Engineer: The target is a YgiT-type zinc finger domain-containing protein: MSIFNLFKRSDIECPRCLGKGFVDWEDIVRLNRQLKWVPAPCAYCDAAGKVHEEMLSKVAVDCMYLTIDLPESVIEKIKEGDKETIEKGQQRELFIDQLIQYAAHHYLNKNMDAESIANLYLSTEEESALFSVTREELIQYIQGVIELKKSELN

The starting binder is a nanobody: QVQLVESGGGVVQTGDSLMLSCTVSGHIFSNQQPGWFRQTPRKQREFVAAIALRTGRKIYGNSVKGRFTVSRDNAKNMVYLRMNSLKPEDTAVYFCAVFPSSGSSLAGKESLSYWGQGTQVTVSS

Backbone model:
């Protein structure tokens, strides 16, 4: 009998989707992912609504790039704790965090709008970090950052 | 730009099968994933099924796994939900939806979910 049979009864309610199998806007807000996620089937539990307890020690509940649109082999590597795969995801999260800080700084301290911030960013930064993001997508994302910062000032 | 219209709902008996259809217009298959949800008056909207765009993987909510099958016909721009072994608990308004293919995408408004008007399914005991 494998040791995995002994741990099968350690399933818990999925903490990402709270058992729903789908990550909605309430979940996104609760996990502080408003600028990083959109509503989608839950990749953490594969829409099952439950996970084995050991998952919590291998993959963060709010792991940004663990999404349902990844190939199953990549999802499996993340869930197994594959360090190379997780490190690549962490590098992308760091880039997103830096972009958020950049946009917030120029909005709050330079009184710039989203298009102006996007144009400035594109004139000064290497495009390779954008991972095929169009200028229009960048403007829309920066507008999302501005709207979130506006809501925080109230 | 994206329009979804459900059809195929109705009143059936416990144990029956039923197939719902969803006609999807616009460019939803380029970067969005089709799926099904259902709602009863007494509960929050429940995830039923979806097809992951990039892999074609069929994903099911726990309450319907093994009984329901989601599929698509790209030539007709149709998404289907075949429901077998229906129970009174499956009584709900069923919604076709499309939702983003990436939770980490920087795509702006094109990452929004779009919903149909819904079709009633009633399962009598």
């Amino acid at each position: 009998m494998s040791i995995f049979n002994l741990f099968k009864r350690s399933d818990i309610e999925c903490p990402r989707c709270l058992g729903k199998g789908f990550v909605d806007w309430e979940d996104i807000v609760r996990l502080n992912r408003q600028l990083k996620w959109v509503p989608a089937p839950c990749a953490y539990c594969d829409a099952a609504g439950k996970v084995h307890e050991e998952m919590l020690s291998k993959v963060a509940v709010d792991c940004m790039y663990l999404t349902i649109d990844l190939p199953e082999s990549v999802i499996e590597k993340i869930k197994e704790g594959d360090k190379e795969t997780i490190e690549k995801g962490q590098q992308r999260e760091l880039f997103i965090d830096q972009l958020i800080q950049y946009a917030a700084h120029h909005y709050l301290n330079k009184n710039m709008d989203a298009e102006s911030i996007a144009n400035l960013y594109l004139s000064t930064e290497e495009e390779s970090a954008l991972f095929s993001v169009t200028r229009e997508e960048l403007i829309q994302y920066i507008q999302g950052v501005i709207e979130l910062k506006k809501s925080e000032l109230n | 730009q994206v329009q979804l219209v459900e059809s195929g709902g109705g009143v059936v008996q416990t144990g029956d099968s039923l197939m719902l259809s969803c006609t999807v217009s616009g460019h939803i298959f380029s970067n969005q994933q089709p799926g099904w949800f259902r709602q009863t008056p007494r509960k929050q909207r429940e995830f039923v099924a979806a097809i992951a765009l990039r892999t074609g993987r069929k994903i099911y909510g726990n309450s319907v796994k093994g009984r329901f099958t989601v599929s698509r016909d790209n030539a007709k721009n149709m998404v289907y939900l075949r429901m077998n072994s229906l129970k009174p608990e499956d009584t709900a308004v069923y919604f076709c939806a499309v939702f983003p293919s990436s939770g980490s995408s920087l795509a702006g408004k094109e990452s929004l979910s779009y919903w149909g008007q819904g079709t009633q399914v009633t399962v009598s005991s």

Where does it sit?

Analyst: Every structure and binding outcome here is computed, not measured. Numbering is sequential along each chain, not by an antibody scheme.

The binder's framework residues F37 and F47 rest on target F22. In CDR2, R57 forms salt bridges with target D46 and E72, and I59 meets target I68. In CDR3, F99 and P100 lie against target loop residues P41 and V38, S102 hydrogen-bonds to target D69, and L106 contacts target V133 and Y141.

Engineer: Does S102N with A107G push predicted affinity up or down?

Analyst: Neither, it seems, so the start remains the current lead. N102 trades the hydrogen bond to target D69 for glancing contacts, G107 grazes target Y141, and binder L106 leaves target V133.

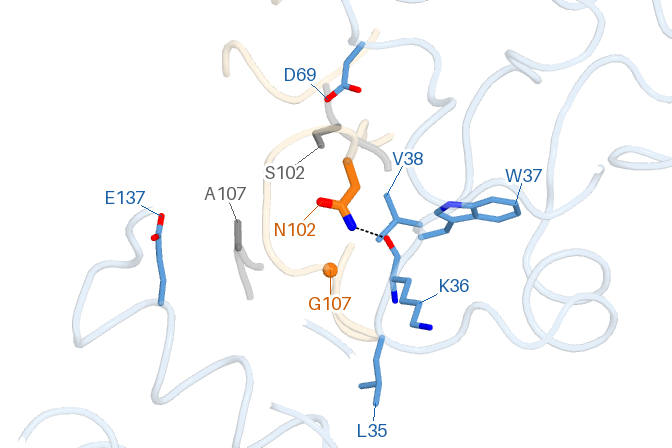
S102N and A107G, with old side chains gray, new ones orange, and target residues including W37 and D69 blue. In every panel, a dashed line is a polar contact in that particular model; only those that persist from model to model count as bonds in the text.

Engineer: Does K109Q favour or disfavour binding?

Analyst: It disfavours predicted binding and is dropped. The variant cannot be placed reliably, which the lysine's faint contact with target Q140 doesn't explain.

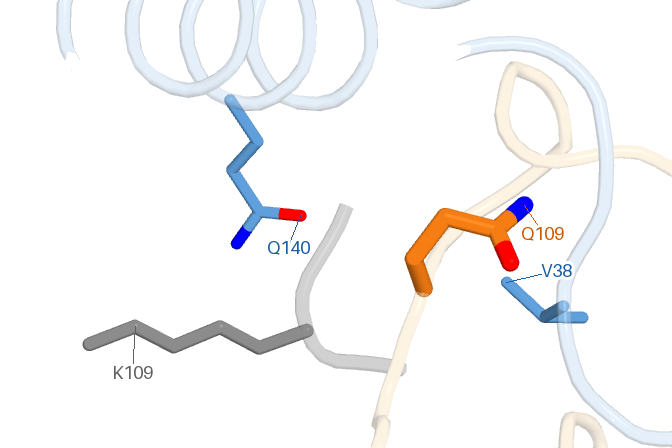
K109Q with target V38 and Q140.

Engineer: Is the S102L variant worse at binding than the current lead?

Analyst: No, it is predicted to be better and becomes the current lead. Leucine gives up the hydrogen bond to target D69 and only brushes target K36, V38 and R92. The pose shifts, which may matter more than those light contacts.

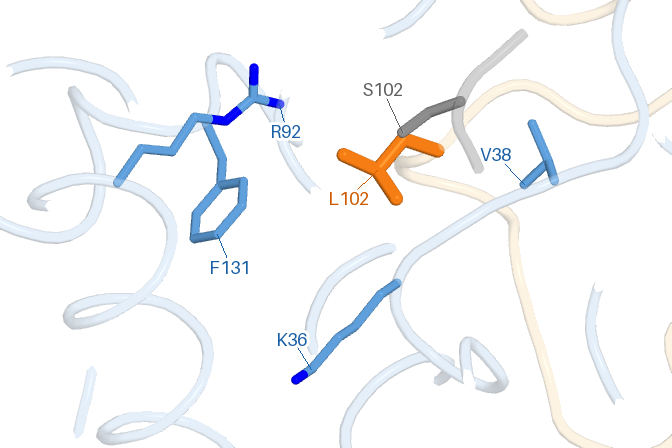
S102L with target K36, V38 and R92, the old binder overlaid on the new pose.

Engineer: Should I expect S105G, K109Y and S113D together to boost binding?

Analyst: No, expect a large decline. In the current lead, K109 rests on target W25, S105 grazes the target, and S113 has no steady partner. The variant has no dependable pose, and the culprit is unclear.

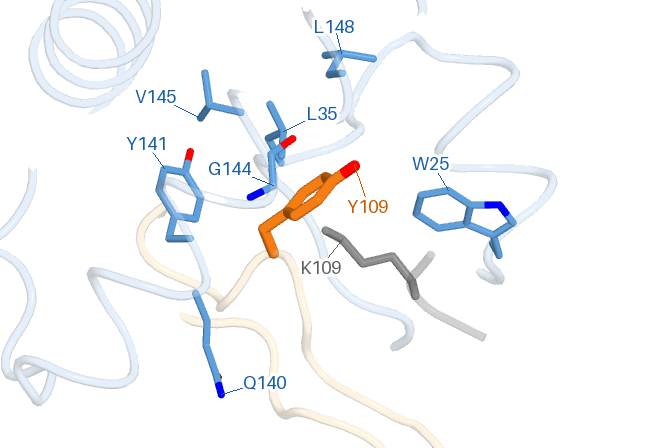
K109Y overlaid on the earlier pose, with target W25, L35 and G144.

Engineer: How's binding affected by E110G?

Analyst: Negatively, in the prediction. A slight contact with target W25 disappears and the pose shifts. Contacts form elsewhere, including binder S101 against target D69, but evidently don't compensate.

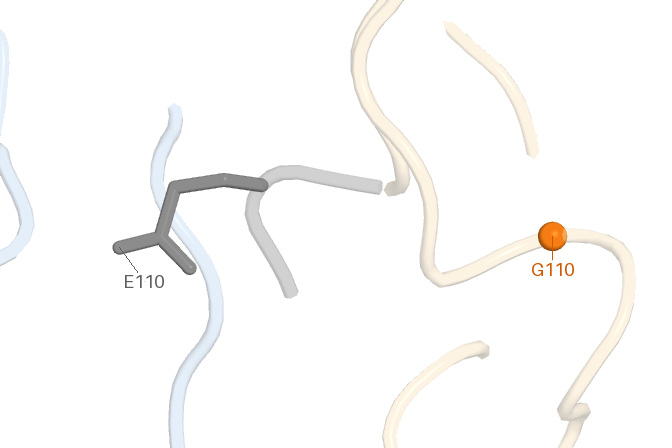
E110G, the old binder overlaid on the new pose.

Engineer: Is A52L expected to increase affinity?

Analyst: No change is expected, and it isn't kept. The longer CDR2 side chain reaches target I68, where alanine has no steady contact, but this hydrophobic pairing brings no clear benefit here.

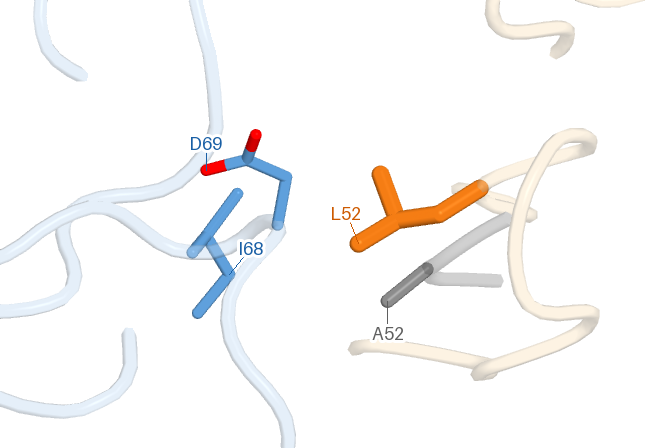
A52L with target I68 and D69.

Engineer: Which way do S105G and K109Y push affinity?

Analyst: Down, by prediction. The pose shifts, G105 skims the target, and residue 109 moves from target W25 to G144. The loss is smaller than with S113D included, suggesting that aspartate does additional harm.

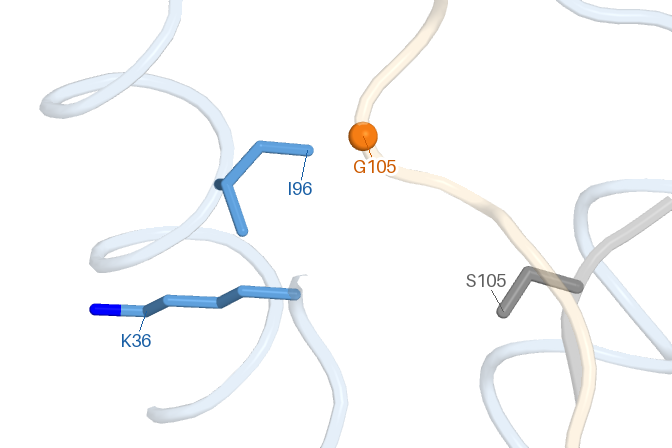
S105G with target K36 and I96, the old binder overlaid on the new pose.

Engineer: Comment on whether S105V favours binding.

Analyst: It is predicted to make no real difference, so serine stays. Both residues only brush target Y141, although in the variant binder L102 gains a backbone hydrogen bond to target D69.

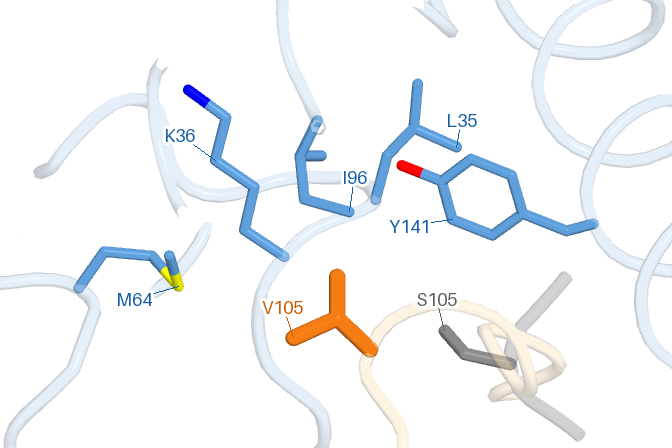
S105V with target L35 and Y141, the old binder overlaid on the new pose.

Engineer: Is the variant with S101F and K109L a worse binder?

Analyst: Yes, it is predicted to be far worse. It adds bulk where serine grazes target V38 and replaces the lysine on target W25. With no trustworthy pose, neither mutation can be singled out.

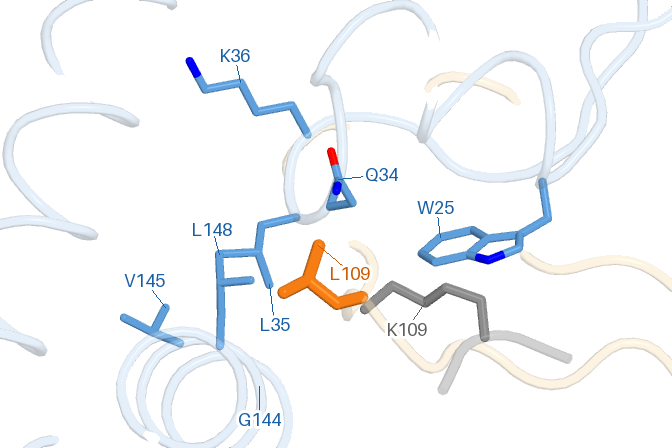
K109L overlaid on the earlier pose, with target W25, L35 and L148.

Engineer: Should I expect a boost from F99Y with G103L?

Analyst: No, expect a steep decline, with no reliable pose. F99 lies against target F22 in the current lead, and G103 skims target E137. A buried hydroxyl or a crowded loop could be responsible.

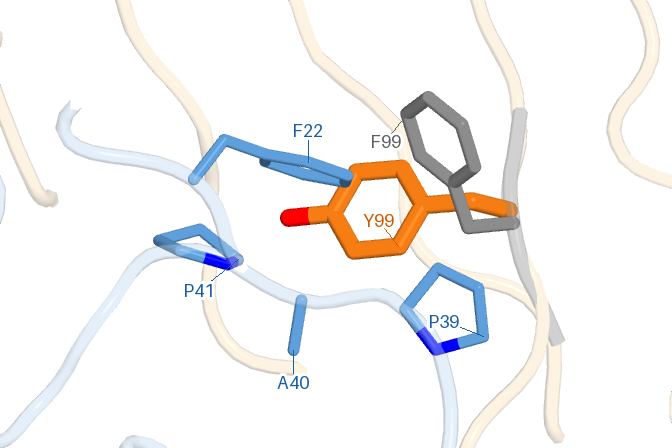
F99Y with target F22, P39, A40 and P41.

Engineer: How's binding affected by F99L with P100D?

Analyst: Very negatively, as modelled. The positions still meet target F22 and V38, respectively, so the cost may lie in losing an aromatic ring, losing proline's rigidity, or putting charge against valine.

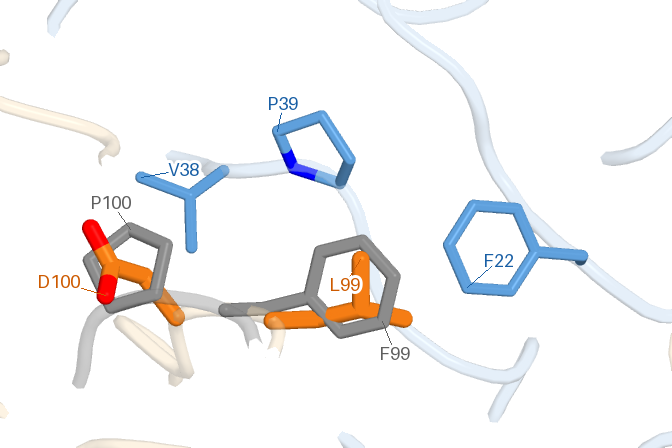
F99L and P100D with target F22, V38 and P39.

Engineer: Are R57M and F99I expected to increase affinity?

Analyst: No, a large decrease is expected, and the placement becomes uncertain. Methionine cannot form the salt bridges to target D46 and E72, and isoleucine removes the ring against target F22. Either could matter.

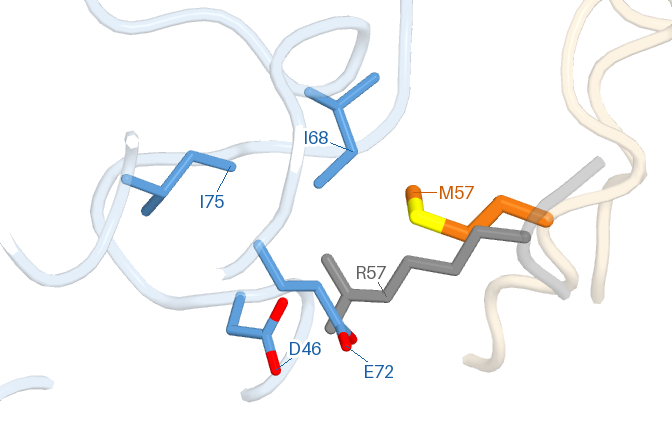
R57M overlaid on the earlier pose, with target D46 and E72.

Engineer: Does F99V alone push affinity up or down?

Analyst: Sharply down in the prediction, with no settled pose. This isolates binder position 99: valine is hydrophobic, but probably too small to replace phenylalanine against target F22.

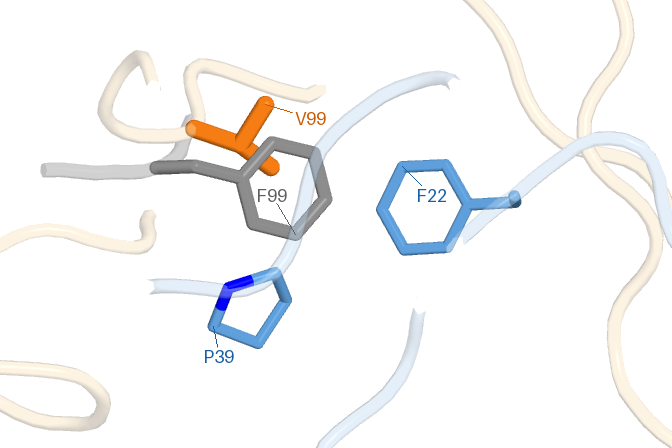
F99V with target F22 and P39.

Engineer: Does N31R favour or disfavour binding?

Analyst: Neither, as computed, so it isn't kept. This CDR1 asparagine grazes target E137. The pose shifts, and arginine finds no steady partner despite its complementary charge.

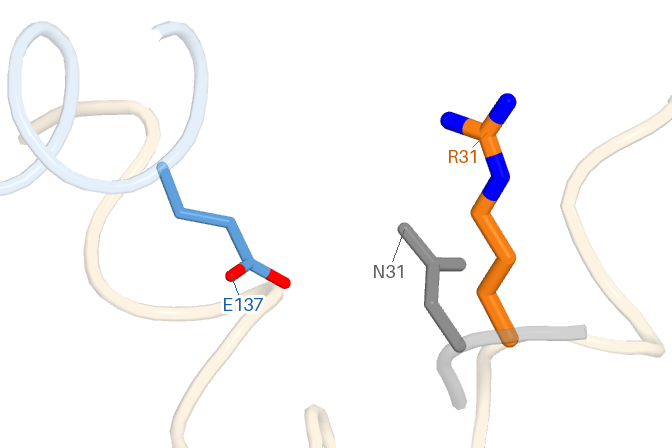
N31R with target E137.

Engineer: Is the variant with G108P, K109Y and E110G worse at binding?

Analyst: No, it is predicted to be better and becomes the current lead. In a shifted pose, P108 gains contact with target Q140. Y109 exchanges target W25 for Q34, L35 and the helical residues G144, E147 and L148, while G110 still brushes target W25. Binder A107 also settles against target K36 and W37.

K109Y and E110G both appear in losing variants, so context seems decisive. Proline may shape the loop to present the tyrosine, but no variant isolates it.

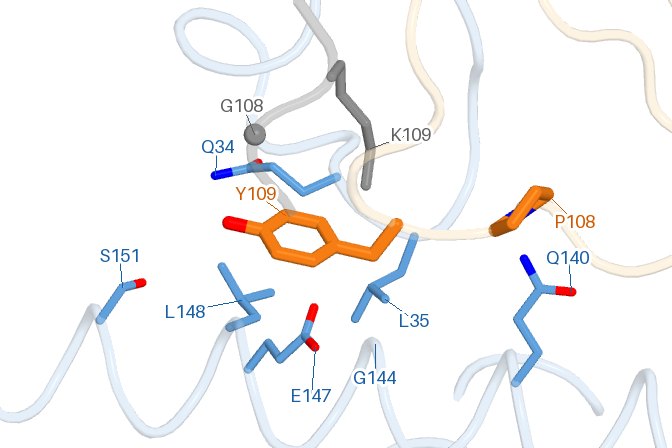
K109Y and G108P with target L35, Q140 and L148, the old binder overlaid on the new pose.

Engineer: Should I expect R54G with T55G to boost binding?

Analyst: No, expect a decline. R54's packing against target D69 dwindles, and T55's light contacts with target D69, L70 and P71 vanish. Adjacent glycines may also loosen CDR2.

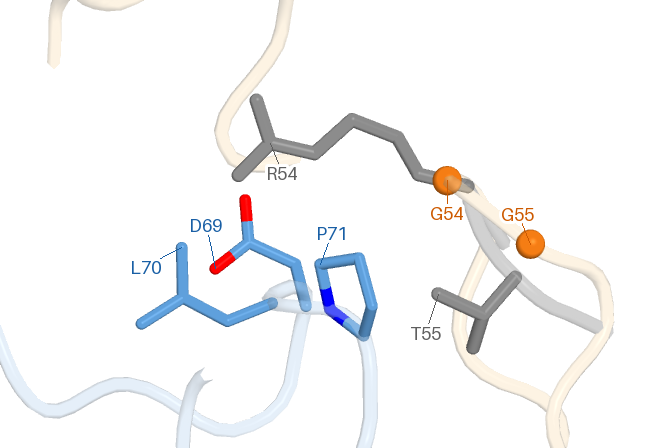
R54G and T55G with target D69, L70 and P71.

Engineer: How's binding affected by S105G with S113V?

Analyst: Positively, by prediction, making this the current lead. V113 sits against target P39, which serine only grazes, and binder S111 gains target V38. Position 105 loses its backbone hydrogen bond to target R92. Nonpolar packing on the proline may outweigh that loss, though the mutations aren't separated.

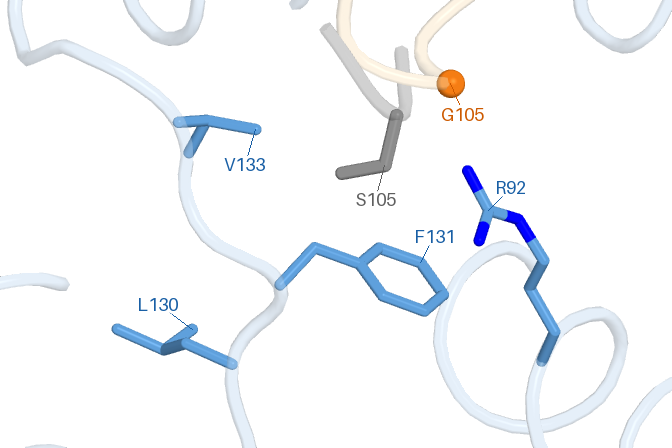
S105G with target R92, F131 and V133.

Engineer: Is Q32Y with A52L expected to increase affinity?

Analyst: Yes, an increase is expected, and both are kept. L52 firms up a faint contact with target I68, while position 32 has no steady partner before or after. Binder Q33 gains a hydrogen bond to target D69, and binder I59 reaches target D46 and A47. A52L alone is neutral on an earlier lead, so it can't simply take the credit.

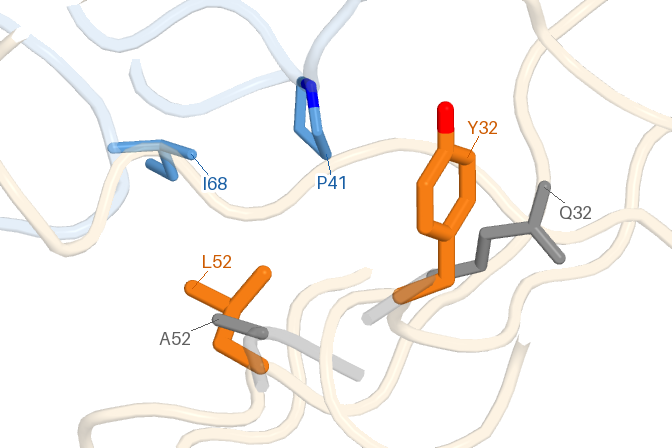
A52L and Q32Y with target P41 and I68.

Engineer: Which design is best overall?

Analyst: That last variant, which has a confidently modelled interface and is predicted to bind far better than the start. It carries Q32Y, A52L, S102L, S105G, G108P, K109Y, E110G and S113V: QVQLVESGGGVVQTGDSLMLSCTVSGHIFSNYQPGWFRQTPRKQREFVAAILLRTGRKIYGNSVKGRFTVSRDNAKNMVYLRMNSLKPEDTAVYFCAVFPSLGSGLAPYGSLVYWGQGTQVTVSS

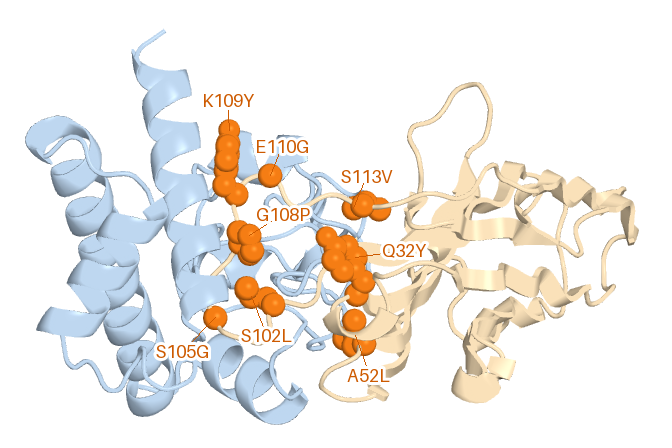
The final complex, target pale blue and binder pale orange, with side chains that differ from the start as orange spheres.

Engineer: What does this target want from a binder?

Analyst: The predictions favour aromatic and nonpolar cover over target F22 and V38 through P41, supplied by binder F37, F47, F99, P100 and V113. Phenylalanine at 99 has the clearest support. They also favour keeping binder R57 between target D46 and E72, with aliphatic L52 and I59 against target I68.

Elsewhere in CDR3, they favour leucine at 102, hydrophobic L106 against target Y141, and P108, Y109 and G110 as a set, laying the tyrosine along the target helix around G144.

They argue against smaller aliphatic side chains at binder position 99, aspartate at 113, paired glycines at 54 and 55, and changing 109 or 110 without the accompanying loop mutations.